Engineer: The target is orotate phosphoribosyltransferase from an Ignavibacteriota bacterium: MTREQLAAEIYKASYIKGEFLLRSGKISNEYFDKYQFESNPVLLDAISDFMIDLLPNDFDMFGALEMGGIPLATLLSVKTGKPVIFTRKKAKEYGTQKFAEGPDYDGKKILIVEDVVTSGGQIILSVKDLRSTGALIQDAVCVIDREASGVEALTENNICLHPLFTMSYIKNAANKAGLI

The starting minibinder is: RKEELQEIMIEMYKNGDPLDEIVAYLEEFLDEYAGDNPKVRVRFLALIEEFEEDYENGLMDDELMEYYGEFFADIL

A model of the two together, with the target as the first chain:
Amino acid sequence: MTREQLAAEIYKASYIKGEFLLRSGKISNEYFDKYQFESNPVLLDAISDFMIDLLPNDFDMFGALEMGGIPLATLLSVKTGKPVIFTRKKAKEYGTQKFAEGPDYDGKKILIVEDVVTSGGQIILSVKDLRSTGALIQDAVCVIDREASGVEALTENNICLHPLFTMSYIKNAANKAGLI
Amino acid sequence: RKEELQEIMIEMYKNGDPLDEIVAYLEEFLDEYAGDNPKVRVRFLALIEEFEEDYENGLMDDELMEYYGEFFADIL
Repeated sequence: MTREQLAAEIYKASYIKGEFLLRSGKISNEYFDKYQFESNPVLLDAISDFMIDLLPNDFDMFGALEMGGIPLATLLSVKTGKPVIFTRKKAKEYGTQKFAEGPDYDGKKILIVEDVVTSGGQIILSVKDLRSTGALIQDAVCVIDREASGVEALTENNICLHPLFTMSYIKNAANKAGLI
Repeated sequence: RKEELQEIMIEMYKNGDPLDEIVAYLEEFLDEYAGDNPKVRVRFLALIEEFEEDYENGLMDDELMEYYGEFFADIL
């Protein structure tokens, strides 16, 4: 499967057409469901293979954000032999030690793994907590950058985002494959 | 106008306004200010989707709400 073919297959799996009632009362004809590609074993395996070539050369472990980052980070951990920590979104209730599960990460360089980035807000909050407890974080990888505010917001927080795809690339590949 | 968006949505949140009313304000703002710019519209709607998900999952607090105010303003 080529990189462009994978992008088209992600679109095919994840863009759901129909009538979706929005909170405003308006009807949307399409819905992007990221869990459709994440739950597909063929797509997740192919994504992980392309992501391996995207990984920075120098890091100690993966940091998976719940819930969308966990399947990809787990598969990358198995394929690379690097350990993973699992971060919770609600660390503020219990302090930092209950925020992440897994091996000790104090002084470790952690690569953040996410499935889809829109604003980057959850990455920013998680990274603040991890840094406050000794993690060294410079990079994040994701499957899809939705091209909203995420790259700029992450850069302002000293996080370089490395997307496998942008949403523009996904849509262009799908158009070339006759799906749009 | 960007600062007005941030102030109003944060105030609505702090006043305990229902999520549906906050989202309706955001959608009305988008219709008024995005005009015919499809890139801004697509990006703004993606942010609304993320905002709704975080809110429904119980993740919204004052800090995340301040970030969302900035995210929405930055797209404009």

Every structure and outcome here is predicted, with no measurements involved.

Would Leu19→Pro + Ala46→Gly + Glu50→Gln be a step backward for this binder?

Analyst: Yes, predicted binding worsens, so the start remains the working design. Leu19 in helix 2 rests against target Arg23, and Glu50 in helix 3 hydrogen-bonds to target Ser119. The variant has no reliable placement. Proline and glycine may destabilize their helices.

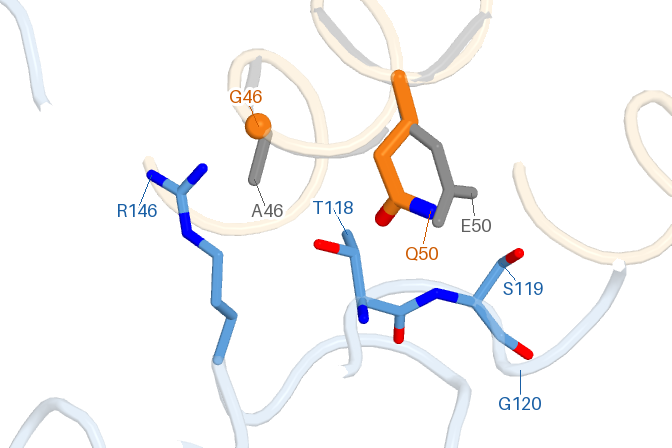
Glu50→Gln and Ala46→Gly overlaid on the earlier pose, old side chains gray, new ones orange, and target Thr118, Ser119 and Arg146 blue. Only one of the repeated predictions is pictured each time, with dashes for its possible hydrogen bonds; the text follows the consensus of the predictions, so the two can differ.

Engineer: Rank Arg43→Lys + Tyr67→Leu against the working design: which binds more strongly?

Analyst: The variant is predicted to be stronger, and both mutations stay. Lys43 in helix 3 still touches target Glu147 and Ala148 but loses arginine's hydrogen bond to the Glu147 backbone. Leu67 in helix 4 keeps target Leu125 and loses Ile124. These contacts don't explain the gain.

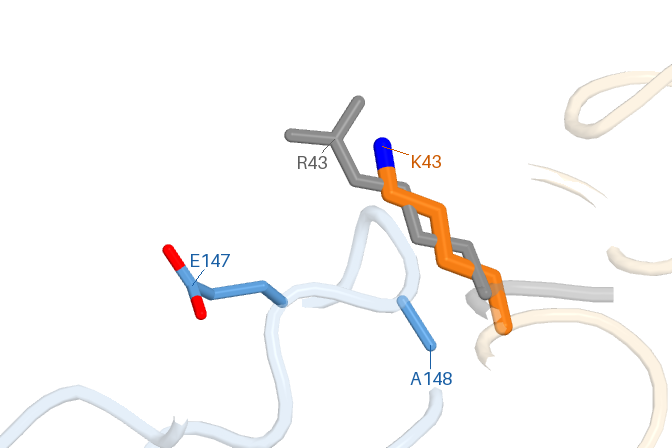
Arg43→Lys beside target Glu147 and Ala148.

Engineer: Say whether Glu49→Arg + Glu53→Ala raises binding.

Analyst: It doesn't; predicted binding falls sharply, with no dependable pose. In helix 3, Glu49 forms a salt bridge with target Arg146, while Glu53 only grazes target Tyr35. Putting a positive charge against Arg146 is the likelier problem.

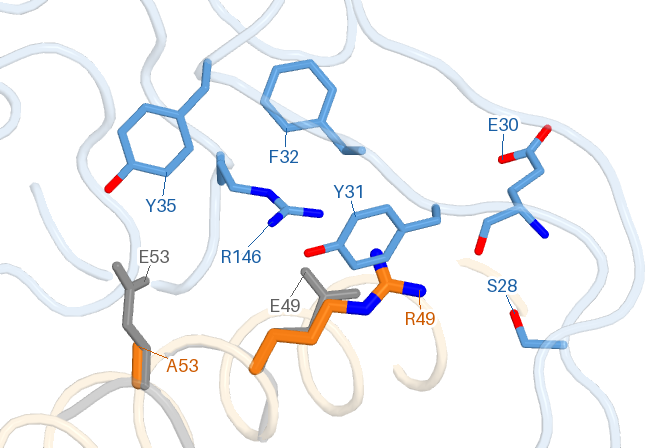
Glu49→Arg and Glu53→Ala overlaid on the earlier pose, with target Tyr31, Tyr35 and Arg146.

Engineer: Would Leu59→Asp + Asp61→Asn be a step backward?

Analyst: No, a predicted step forward, and both carry on. In the loop before helix 4, Asp59 keeps leucine's contact with target Lys89 and adds a salt bridge, a plausible benefit. Asn61 only brushes the target, and binder Leu64 gains contact with target Gly121.

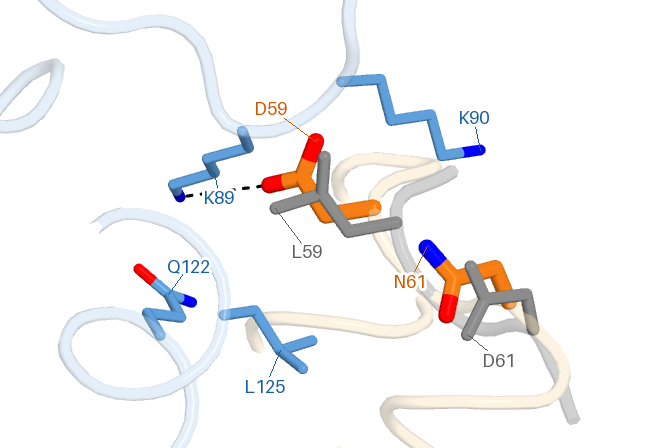
Leu59→Asp and Asp61→Asn with target Lys89, Lys90, Gln122 and Leu125.

Engineer: Which binds more strongly, Ala46→Leu or the working design?

Analyst: The variant, by prediction, so it takes over. Alanine scarcely reaches the target from helix 3, whereas leucine lies against target Arg146 and Ala148, probably filling spare room. Binder Lys43 also gains a hydrogen bond to target Ser149.

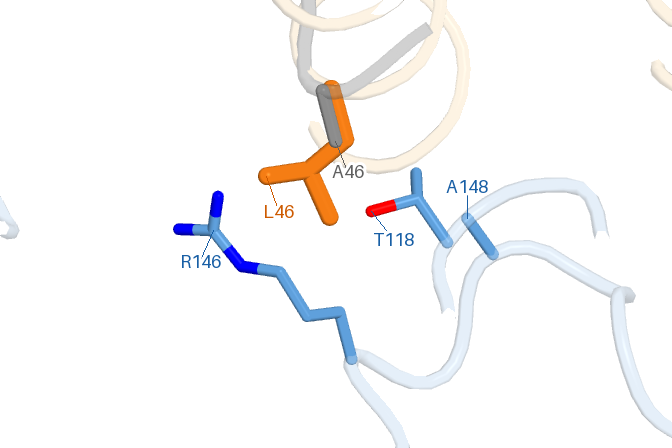
Ala46→Leu with target Thr118, Arg146 and Ala148.

Engineer: Does Leu47→Val + Phe71→His raise binding?

Analyst: It does in the predictions, and both are kept. Val47 in helix 3 preserves contact with target Ser119. His71 in helix 4 also touches that serine, trades target Gly121 for Ser149, and hydrogen-bonds to the target's Ala148 backbone. A ring with polar nitrogens may suit these loops better.

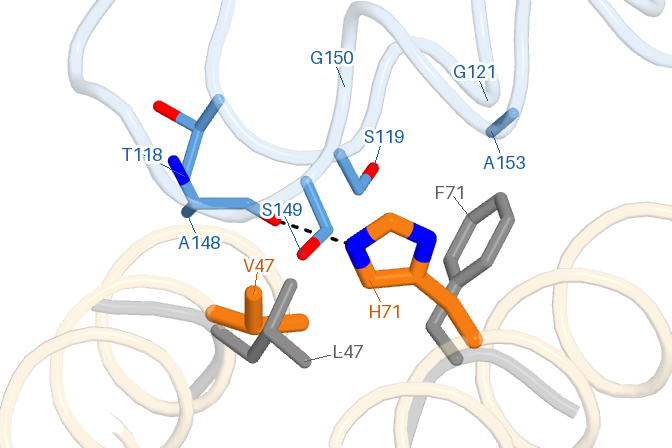
Phe71→His and Leu47→Val with target Ser119, Gly121, Ala148 and Ser149.

Engineer: Would Leu46→Gln + Asp54→Tyr set the binder back?

Analyst: Yes, modelled binding worsens. Tyr54 in helix 3 gains contact with target Gln122, but polar Gln46 only skims target Arg146 and Ala148. Losing leucine's packing there may outweigh the new contact.

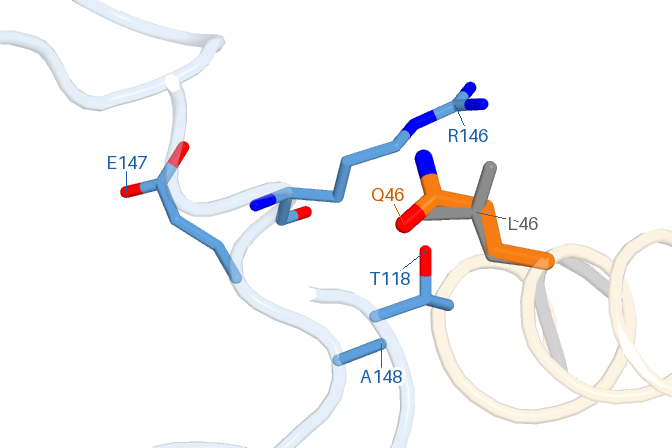
Leu46→Gln with target Thr118, Arg146, Glu147 and Ala148.

Engineer: How does Asp54→Asn rank against the working design?

Analyst: Their predicted binding looks equivalent, so Asp54 stays. Both side chains sit at the edge of target Gln122, suggesting that the charge matters little. Binder Glu50 loses its bond to the target's Ser119 backbone at no evident cost.

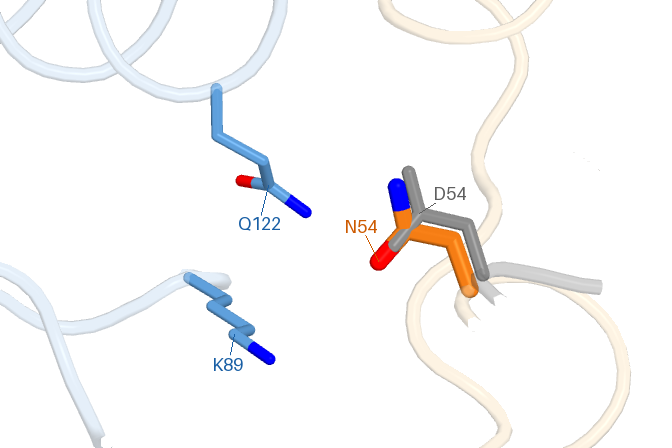
Asp54→Asn with target Lys89 and Gln122.

Engineer: Say whether Leu46→Ile + His71→Gln raises binding.

Analyst: It doesn't; computed binding drops steeply. Ile46 trades target Ala148 for Thr118, and Gln71 bonds to the backbone of target Ser119 instead of Ala148. Binder Lys43 loses its bond to target Ser149, and binder Val47 leaves target Ser119. Both mutations withdraw from the Ala148 loop, which may explain the drop.

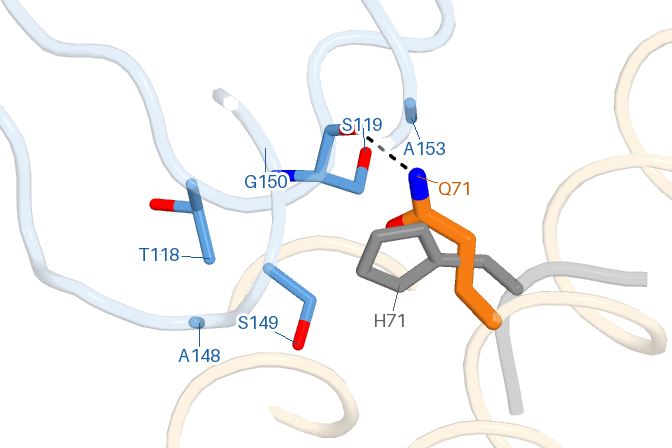
His71→Gln with target Ser119, Ala148 and Ser149.

Engineer: Would Leu19→Glu + Leu46→Gln + Leu67→Ile be a step backward?

Analyst: Yes, binding is predicted to weaken. Glu19 hardly meets target Arg23 despite its opposite charge, and Gln46 again loses leucine's packing. Leu67 by now touches target Gly121, Ile124 and Leu125, while isoleucine misses Gly121. Poorer packing at any of the three could be responsible.

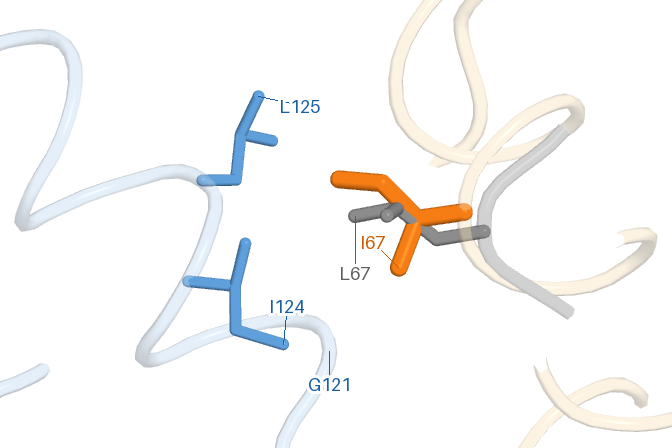
Leu67→Ile with target Gly121, Ile124 and Leu125.

Engineer: Rank Leu67→Gln + His71→Phe against the working design.

Analyst: The working design is predicted to bind far more strongly, and the variant's position is uncertain. Glutamine would put a polar group against hydrophobic target Ile124 and Leu125, and phenylalanine cannot make histidine's hydrogen bond. Earlier designs dock with Phe71, so Gln67 is the stronger suspect.

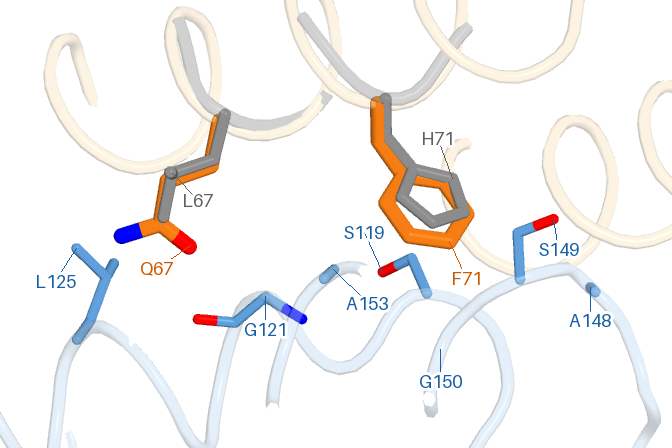
His71→Phe and Leu67→Gln overlaid on the earlier pose, with target Ser119, Leu125, Ala148 and Ser149.

Engineer: Does Lys43→Leu + Glu50→Val raise binding?

Analyst: No, expected binding is far lower, and no convincing complex emerges. Lys43 hydrogen-bonds to target Ser149, and Glu50 to both the side chain and backbone of target Ser119. Nonpolar side chains cannot make those bonds, which probably accounts for the loss.

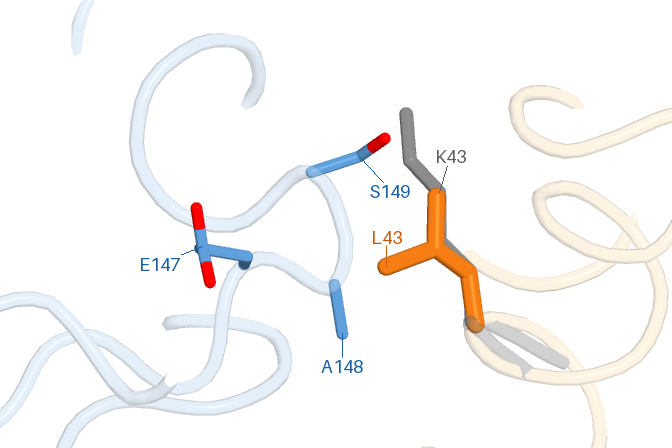
Lys43→Leu overlaid on the earlier pose, with target Glu147, Ala148 and Ser149.

Engineer: Would Tyr25→Phe + Glu27→Leu + Leu45→Glu set the binder back?

Analyst: No, it is a predicted step forward, and all three stay. In helix 2, Leu27 settles against target Ser24, which glutamate by now only grazes, while position 25 still has no lasting target contact. Glu45 in helix 3 just reaches target Lys26. Binder Asp54 and the Gly58 backbone gain hydrogen bonds to target Gln122 and Lys90, respectively. Packing and charge may both help, but no mutation can be singled out.

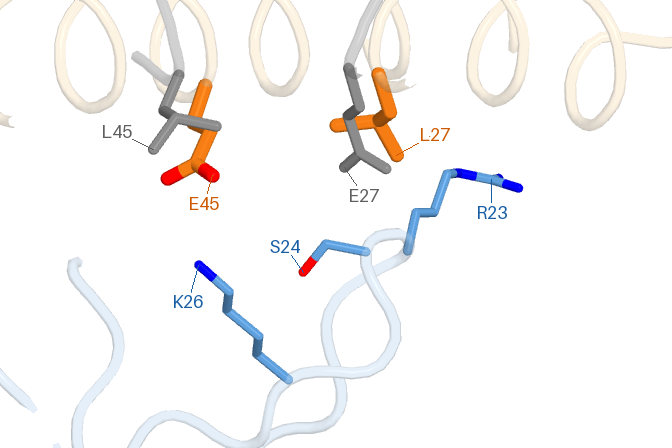
Glu27→Leu and Leu45→Glu with target Arg23, Ser24 and Lys26.

Engineer: Which binds more strongly, Asp20→Gln + Leu64→Arg or the working design?

Analyst: The working design, by a wide predicted margin. Gln20 gives up the salt bridge to target Arg23, and its helix 2 neighbours Leu19 and Val23 lose that arginine too. Arg64 in helix 4 bonds to target Gln122 but leaves Gly121. The lost hold on Arg23 is a likely contributor.

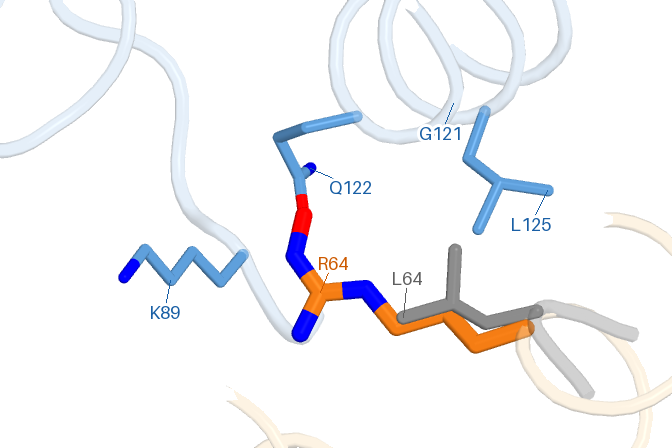
Leu64→Arg with target Lys89, Gly121, Gln122 and Leu125.

Engineer: Say whether Asp20→Tyr + Lys43→Trp + Glu63→Met raises binding.

Analyst: It doesn't; predicted binding is much lower, with no trustworthy pose. The mutations remove Asp20's salt bridge to target Arg23, Lys43's bond to target Ser149, and the salt bridge from Glu63 in helix 4 to target Lys128. Bulky, uncharged replacements probably cannot compensate.

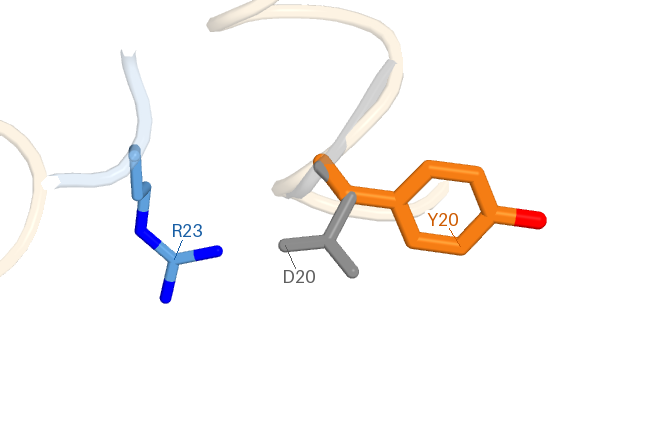
Asp20→Tyr overlaid on the earlier pose, with target Arg23.

Engineer: Which design comes out best overall?

Analyst: The one carrying Tyr25→Phe + Glu27→Leu + Arg43→Lys + Leu45→Glu + Ala46→Leu + Leu47→Val + Leu59→Asp + Asp61→Asn + Tyr67→Leu + Phe71→His. It is predicted to bind far better than the start, with a confidently modelled interface: RKEELQEIMIEMYKNGDPLDEIVAFLLEFLDEYAGDNPKVRVKFELVIEEFEEDYENGDMNDELMELYGEHFADIL

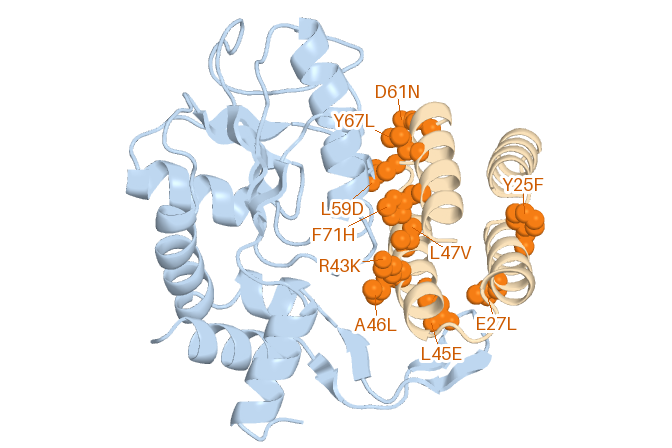
The final complex, target pale blue and binder pale orange, with side chains that differ from the start as orange spheres.

Engineer: What does this target want from a binder?

Analyst: The predictions favor acidic side chains facing its positive charges: binder Asp20, Glu52 and Glu56 around target Arg23, Glu49 at target Arg146, Asp59 at target Lys89, and Glu63 at target Lys128.

They also favor aliphatic packing. Binder Leu46 against target Arg146 and Ala148 is the only gain isolated to one mutation. Binder Leu19, Val23 and Leu27 cover target Arg23 and Ser24, while binder Leu64 and Leu67 cover the target helix around Gly121 and Leu125. Near the target's Ser119 and Ser149 loops, the preference is for hydrogen-bonding partners, supplied by binder Lys43, Glu50 and His71.

The warnings come from combined mutations, so individual blame is tentative. The predictions argue against removing or reversing the salt-bridging charges, making the packing leucines polar or isoleucine, replacing the hydrogen-bonding side chains with hydrophobic ones, and putting proline or glycine into the interface helices.